Interviewer: Which surface of the target does this minibinder cover?

Designer: A mostly helical face of the bacterial Death-on-curing protein, where hydrophobic side chains lie among charged ones. Every structure and binding effect here is inferred by computation, not observed.

Interviewer: The target is MAQRVAHAGRFVMPSGDGISPVCFDGREDDVARSIVGIHDLVVRIRGFNPTLSGSQVDELSGRVMAVVVCSFCTMFGVAPTERFGDIFDQIAFFAEHLAKDHVFHDGNKRTTLLVSLAFLARSGCIVDMPDMDSPEDNEMYRWIQDTVTGERTQNDLAEDLRRNSVMRSAE

The starting binder is MLSNLLNFGYFIPEVDDEELEELKKALDEYIKYKGEDSPEYKKAKKKLKKVIKKLEKYPPAKDFFRALKRAKVIDV

The predicted pose of the binder on its target:
Amino acid sequence: MAQRVAHAGRFVMPSGDGISPVCFDGREDDVARSIVGIHDLVVRIRGFNPTLSGSQVDELSGRVMAVVVCSFCTMFGVAPTERFGDIFDQIAFFAEHLAKDHVFHDGNKRTTLLVSLAFLARSGCIVDMPDMDSPEDNEMYRWIQDTVTGERTQNDLAEDLRRNSVMRSAE
Amino acid sequence: MLSNLLNFGYFIPEVDDEELEELKKALDEYIKYKGEDSPEYKKAKKKLKKVIKKLEKYPPAKDFFRALKRAKVIDV
Repeated sequence: MAQRVAHAGRFVMPSGDGISPVCFDGREDDVARSIVGIHDLVVRIRGFNPTLSGSQVDELSGRVMAVVVCSFCTMFGVAPTERFGDIFDQIAFFAEHLAKDHVFHDGNKRTTLLVSLAFLARSGCIVDMPDMDSPEDNEMYRWIQDTVTGERTQNDLAEDLRRNSVMRSAE
Repeated sequence: MLSNLLNFGYFIPEVDDEELEELKKALDEYIKYKGEDSPEYKKAKKKLKKVIKKLEKYPPAKDFFRALKRAKVIDV
């Protein structure tokens, strides 16, 4: 049995200096509900929808679950570390599908921006971009939008993330 | 009020359950009064800012709160 750092699922190697894809096996429901919860914050702040009921959260969690499983979970015996070259490939896949597939009626791109930044931050990765007065002026928001419209590919989004991200400093 | 349905603890794993509930309650109150020029909004914003500052001792939480600011969910 390999001795791993505390964050390892038993058979997931700890990240070294590279930024490996994450695997959320066994946590996919928790992650999907967290994304729906973040979406609820986004829409309440923007005034699009009133607070969601418990049954509405359950329905949205199911729709989000498909994206979570495809992005972050082992599928047919193939782990995310085998499917994606790095976390940037993985997050680009996730962001395109979450934003493009109209999982949410409103706030898809803002939710995708926030959740993608949150996943990257959890892995110690910070997107080095200016803070803006509006989320729509944020560089990463624009990268996501261009991917949704088809102006840029999913691989272009991954490269945008890779080129513009830095590791969290040792603070 | 959806404080019981908000489960973003996955993104801030160093925050224990008690701290997470405090944050959820502060966020719920902040969002409830946002857009109102009211004493309740000022109180909620001040409380949220205090909770966030306490939790920023955890680097992943600090980065998560910056993500919230970038998405304009919070302005504290």

The first variant puts arginine in place of the binder's Lys34 and asparagine in place of Ala71, which touch the target's Ile45 and Leu114 respectively. How does predicted binding shift, if at all?

Designer: Upward, making this the incumbent, the best so far, on which we build. Both keep their partners, and binder Leu68 reaches target Leu41, but the contacts don't reveal which substitution helps.

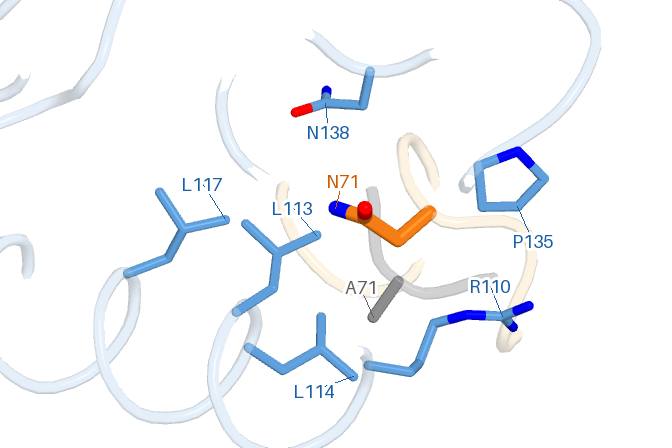
Asparagine in place of Ala71 near target Leu113 and Leu114, with the old side chain gray, the new orange and target residues blue. Here and below, any dashes link polar atoms that lie close in one sampled model; a bond that most other predictions lack is treated as absent in the text.

Interviewer: Next come glutamate in place of Phe8, which lies against target Gly37, Ile38 and Leu41, and isoleucine in place of Arg34, beside target Ile45. True or false: this costs predicted binding.

Designer: True, a great deal. Ile34 keeps its partner, but Glu8 sits near target Asp30, probably trading hydrophobic packing for charge repulsion.

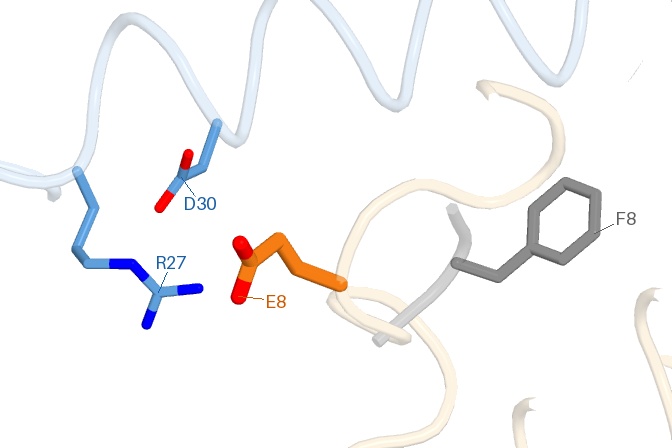
Glutamate in place of Phe8 near target Arg27 and Asp30, with the old binder overlaid on the new pose.

Interviewer: Take leucine in place of Pro60, which grazes target Arg168, and arginine in place of Phe64, which rests on target Ile38 and Ala118. Tighter or looser?

Designer: Much looser, by prediction, with no reliable placement of the binder. Burying a charge in that hydrophobic patch is a plausible cause, though Leu60 may contribute.

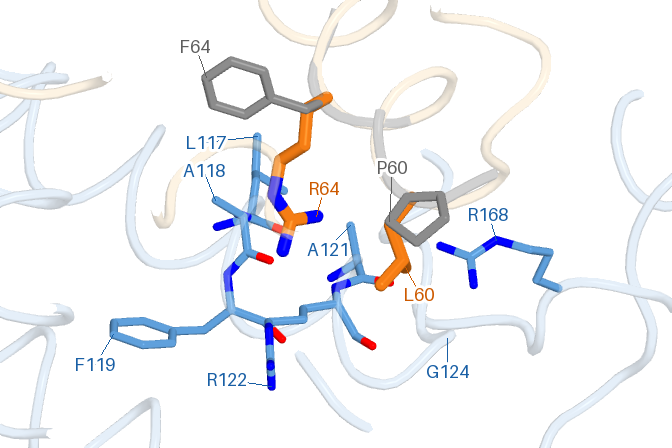
Arginine in place of Phe64 and leucine in place of Pro60, overlaid on the earlier pose near target Ala118 and Arg168.

Interviewer: Phe11 nestles among target Ser34, Ile35, Ile38, Ala118 and Phe119, while Asp63 touches target Ile126 and pairs with Arg168. Predict where affinity goes with tyrosine in place of Phe11 and asparagine in place of Asp63.

Designer: Likely far downward, and again the pose is uncertain. The pocket may not accommodate a hydroxyl, and neutral asparagine cannot keep the salt bridge.

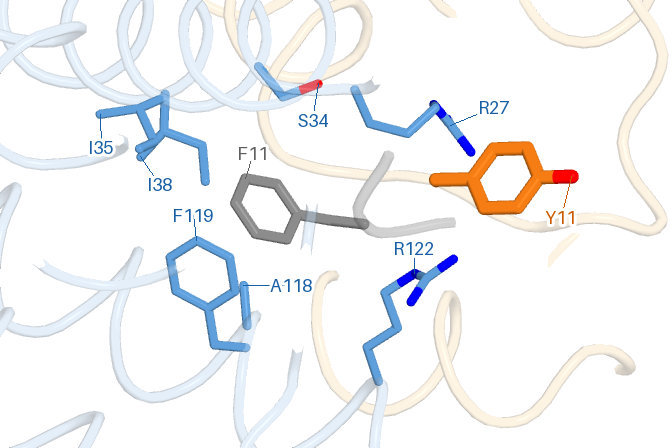
Tyrosine in place of Phe11, overlaid on the earlier pose among target Ile35, Ile38 and Phe119.

Interviewer: Leu6 touches target Asp40 and Leu41; Arg70 bonds to target Asp131 and the Met129 backbone. Does aspartate in place of Leu6, with tryptophan in place of Arg70, disrupt association?

Designer: Yes, it is predicted to weaken. Trp70 spreads over target Leu117 and Met129 without the salt bridge, while Asp6 has no lasting contact, perhaps repelled by Asp40.

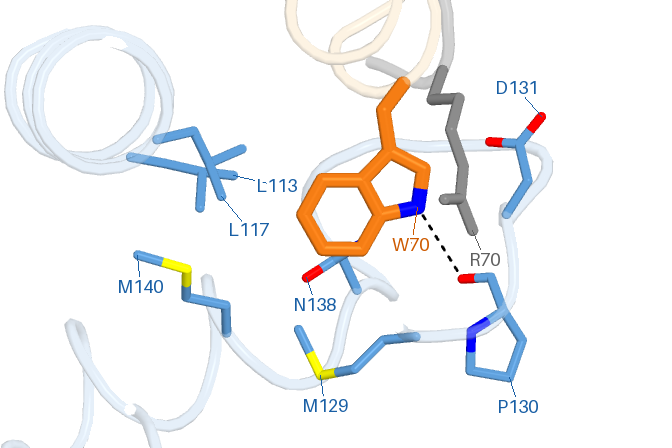
Tryptophan in place of Arg70 beside target Leu117, Met129 and Asp131.

Interviewer: Tyr10 meets target Phe24, Val31 and Phe119 and hydrogen-bonds to Ser34 and Arg122; Pro59 touches target Arg168. How does binding shift with isoleucine in place of Tyr10 and aspartate in place of Pro59?

Designer: Hardly at all in the prediction, so the incumbent stays. Ile10 retains Phe24, Val31 and the backbone bond to Arg122, which may suffice, and Asp59 still meets Arg168.

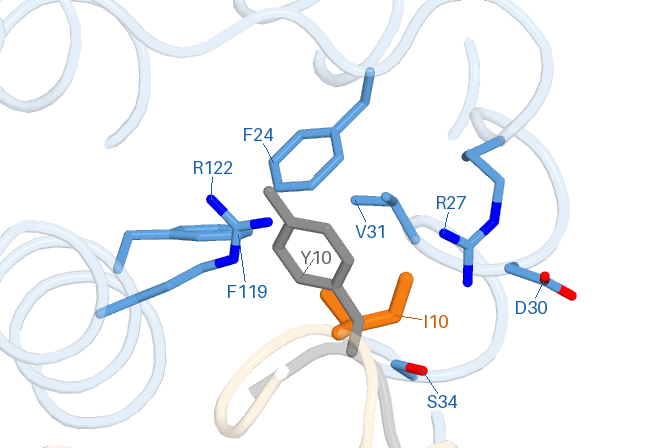
Isoleucine in place of Tyr10 near target Phe24, Val31 and Arg122.

Interviewer: Consider methionine in place of Lys62, which has no stable partner, and tyrosine in place of Asp63, the neighbor of target Ile126 and Arg168. True or false: binding suffers.

Designer: False; predicted binding is retained, without displacing the incumbent. The pose shifts, Met62 stays free, and Tyr63 keeps only Ile126. The salt bridge seems dispensable, casting more suspicion on the earlier Tyr11.

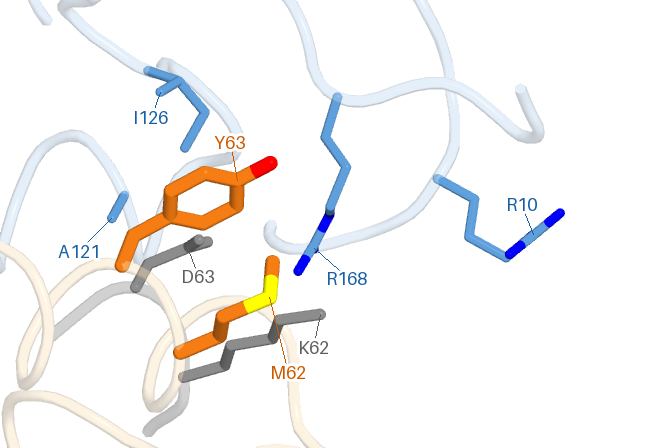
Tyrosine in place of Asp63 and methionine in place of Lys62, near target Ile126 and Arg168.

Interviewer: Leu2 brushes target Asp40, and Leu27 brushes target Leu41. Tighter or looser with threonine in place of Leu2 and tyrosine in place of Leu27?

Designer: Far looser, as modelled. Thr2 remains peripheral and Tyr27 presses on Leu41, while binder Phe8 and Tyr10 lose target Ile38 and Phe24 respectively. The added bulk may displace their loop.

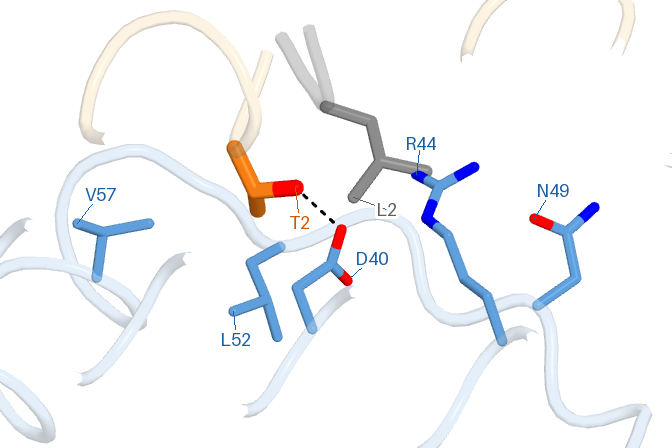
Threonine in place of Leu2 near target Asp40 and Arg44.

Interviewer: Predict the direction for glutamate in place of the unpartnered Lys62 and methionine in place of Phe64, which covers target Ile38 and Ala118.

Designer: Affinity likely drops steeply. Glu62 finds no partner, and Met64 holds only Ala118. A flexible chain probably fills this patch less well than a ring, although the charge reversal could matter too.

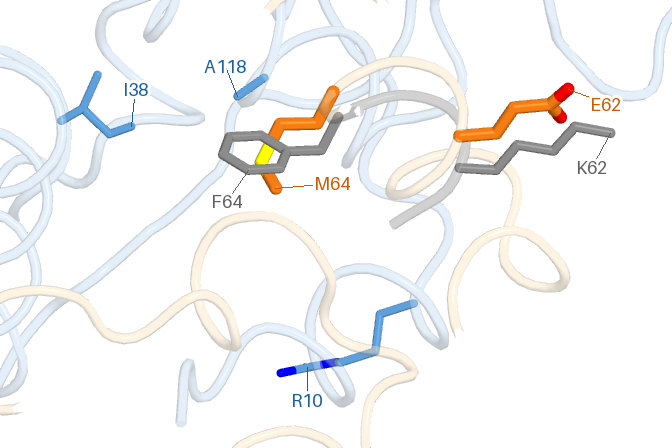
Methionine in place of Phe64 and glutamate in place of Lys62, with target Arg10, Ile38 and Ala118.

Interviewer: Does tryptophan in place of both Tyr10, by target Phe24 and Arg122, and Leu27, at the edge of target Leu41, disrupt association?

Designer: Yes, severely, the prediction says. Trp10 loses target Phe119 and Ser34, and Trp27 leans on Leu41. As with Tyr27, binder Phe8 leaves target Ile38, suggesting crowding.

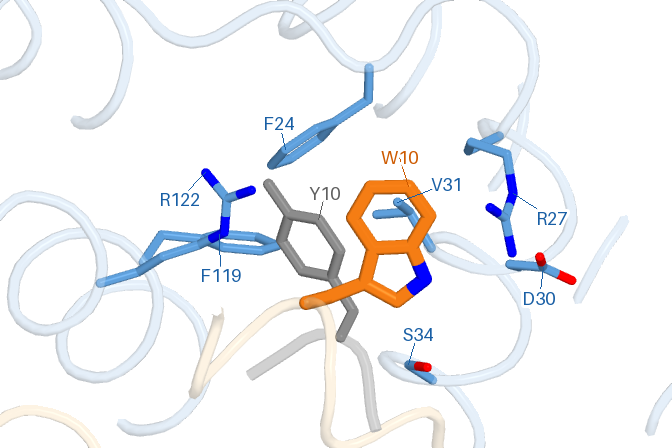
Tryptophan in place of Tyr10 among target Phe24, Arg27 and Val31.

Interviewer: How does binding shift with valine in place of Arg34, on target Ile45, and tryptophan in place of Val73, on target Leu41 and Leu114?

Designer: Sharply downward in the model. Val34 scarcely reaches Ile45, while Trp73 leaves Leu41 and extends toward target Arg46 and Arg110. One may be too short, or the other too large.

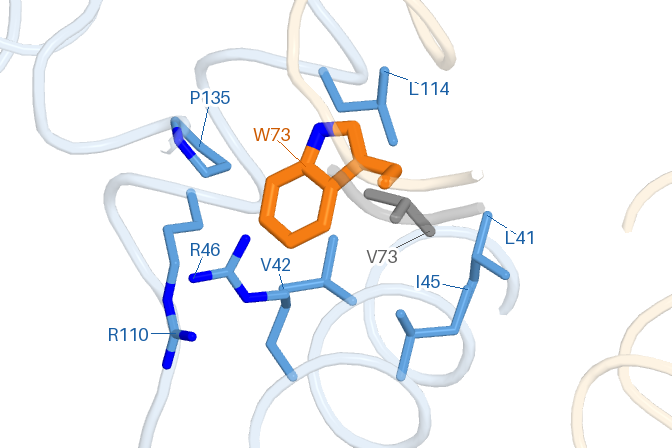
Tryptophan in place of Val73 among target Arg46, Arg110 and Leu114.

Interviewer: Now phenylalanine in place of Tyr10, which hydrogen-bonds to target Ser34 and Arg122, and glutamine in place of Arg70, which pairs with target Asp131. True or false: binding is lost.

Designer: False; predicted binding improves, giving a new incumbent. Phe10 keeps the packing and the backbone bond to Arg122, while Gln70 only skims the target. Apparently neither the hydroxyl nor that salt bridge is essential.

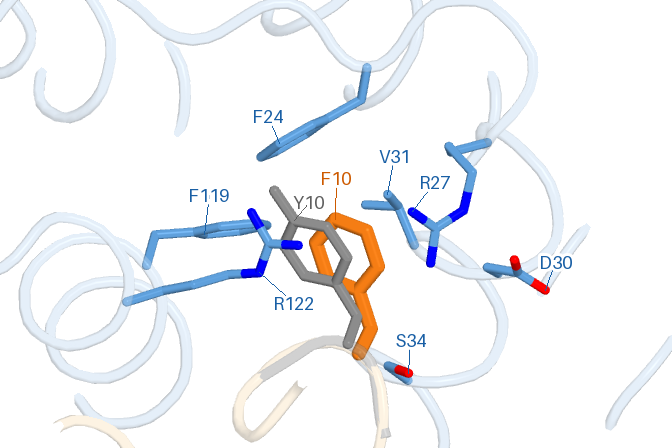
Phenylalanine in place of Tyr10 among target Phe24, Val31, Phe119 and Arg122.

Interviewer: Phe10 sits by target Phe24 and Phe119, and Asn71 by target Leu113 and Leu114. Tighter or looser with tyrosine in place of Phe10 and alanine in place of Asn71?

Designer: Looser, by prediction. Tyr10 loses target Ser34, but these positions otherwise keep their contacts, which explain little. At least one of Phe10 and Asn71 seems useful.

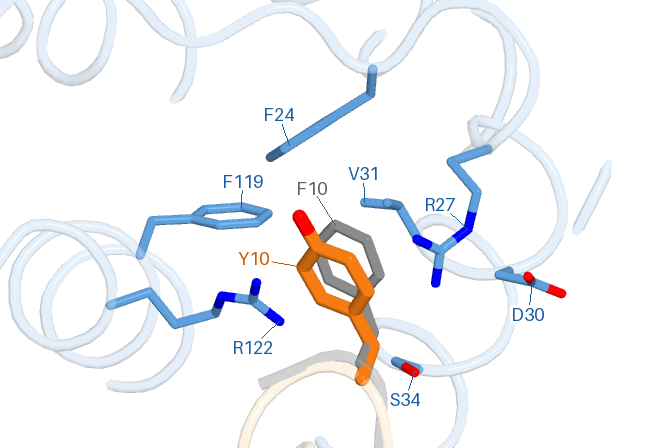
Tyrosine in place of Phe10 near target Phe24, Ser34 and Arg122.

Interviewer: Predict the direction for leucine in place of Met1, which has no persistent target contact.

Designer: Neither; affinity is likely unchanged, and the incumbent stands. Leu1 is equally unengaged, presumably explaining the indifference.

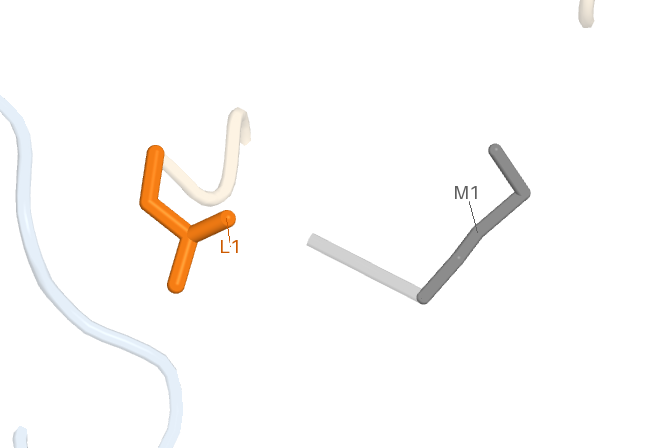
Leucine in place of Met1, with the old binder overlaid on the new pose and no target residue nearby.

Interviewer: Does glutamate in place of Asp28, currently without a steady partner, disrupt association?

Designer: No, predicted association is promoted, and this becomes the incumbent. Glu28 forms a salt bridge with target Arg44, as Asp28 does in the starting design. The extra methylene probably makes that reach easier, and here one substitution earns the credit.

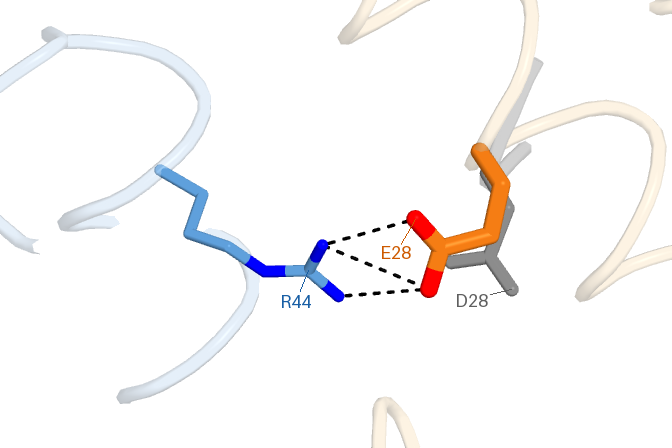
Glutamate in place of Asp28 beside target Arg44.

Interviewer: How does binding shift with valine in place of Leu5, which touches target Thr51 and Leu52, and aspartate in place of Lys24, which has no regular contact?

Designer: Downward, as computed. Neither new residue holds the target, and binder Phe11 loses target Ile35. The shorter valine or the reversed charge could be unsettling the loop.

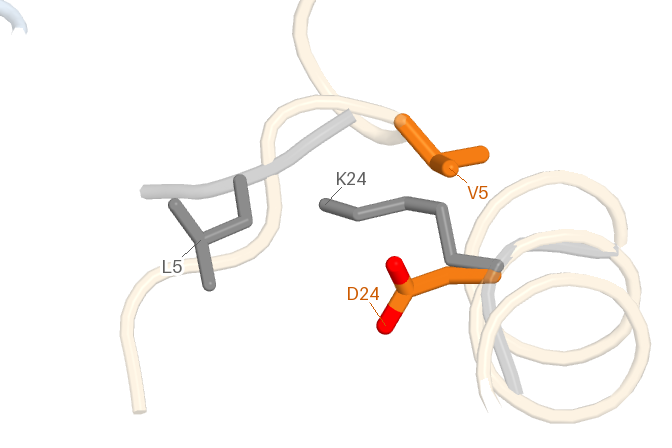
Valine in place of Leu5 and aspartate in place of Lys24, with the old binder overlaid on the new pose and no target residue nearby.

Interviewer: Pair valine in place of Leu5 with aspartate in place of Asn4, which grazes target Gly54 and Val57. True or false: this costs binding.

Designer: False; predicted binding holds, and the incumbent remains. Asp4 stays marginal, and Val5 keeps target Thr51 and Leu52, so valine alone probably doesn't explain the previous loss.

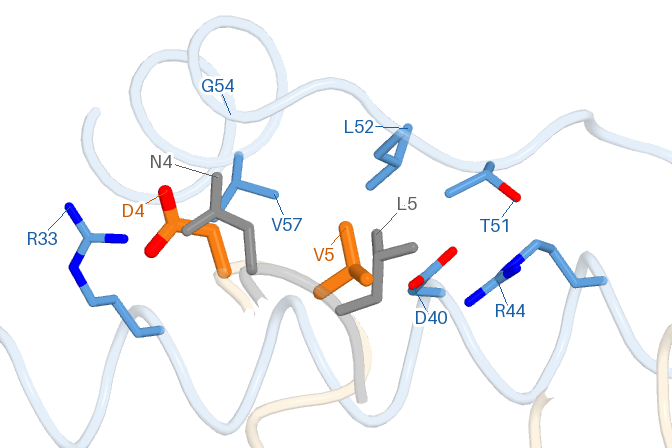
Valine in place of Leu5 and aspartate in place of Asn4, near target Thr51, Leu52 and Val57.

Interviewer: And valine in place of Leu5 with glutamine in place of Pro60, which lightly touches target Arg168: tighter or looser?

Designer: Neither, really, in the prediction, so neither is kept. Val5 retains target Leu52, and Gln60 hydrogen-bonds to the target's Arg122 backbone. Valine again looks tolerable, pointing to Asp24 as the earlier liability.

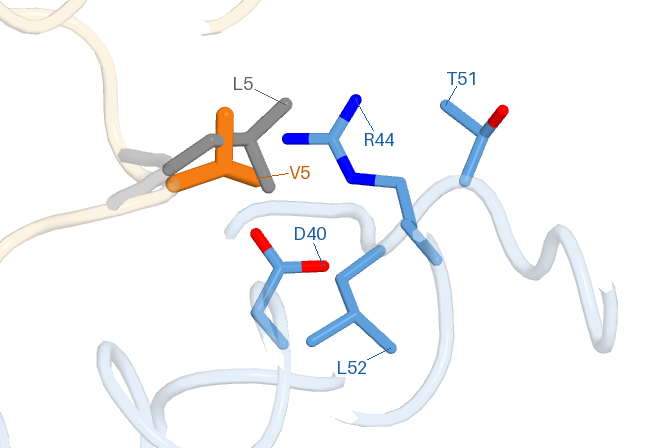
Valine in place of Leu5 near target Thr51 and Leu52.

Interviewer: Which design is best overall?

Designer: The one carrying Phe10, Glu28, Arg34, Gln70 and Asn71. It is predicted to bind far better than the start, with a confidently modelled interface.

Its sequence is MLSNLLNFGFFIPEVDDEELEELKKALEEYIKYRGEDSPEYKKAKKKLKKVIKKLEKYPPAKDFFRALKQNKVIDV

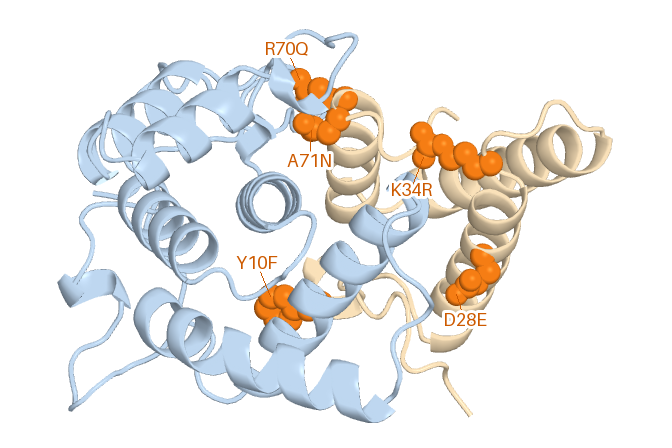
The final complex, with the target pale blue, the binder pale orange and side chains that differ from the start as orange spheres.

Interviewer: What does this target want from a binder?

Designer: The predictions favor a hydrophobic core: binder Phe8, Phe11 and Phe64 around target Ile38, Phe10 against target Phe24 and Val31, and Leu6, Leu68 and Val73 on target Leu41. At the rim, they favor binder Glu28 reaching target Arg44, Arg34 along target Ile45, and Asn71 beside target Leu113 and Leu114. The salt bridges from binder positions 63 and 70 appear optional.

They disfavor charges at binder positions 6, 8 and 64, a hydroxyl at 11, aspartate at 24, branched residues at 34 and large rings at 27 or 73. Each warning comes from paired substitutions, so the blame remains an inference.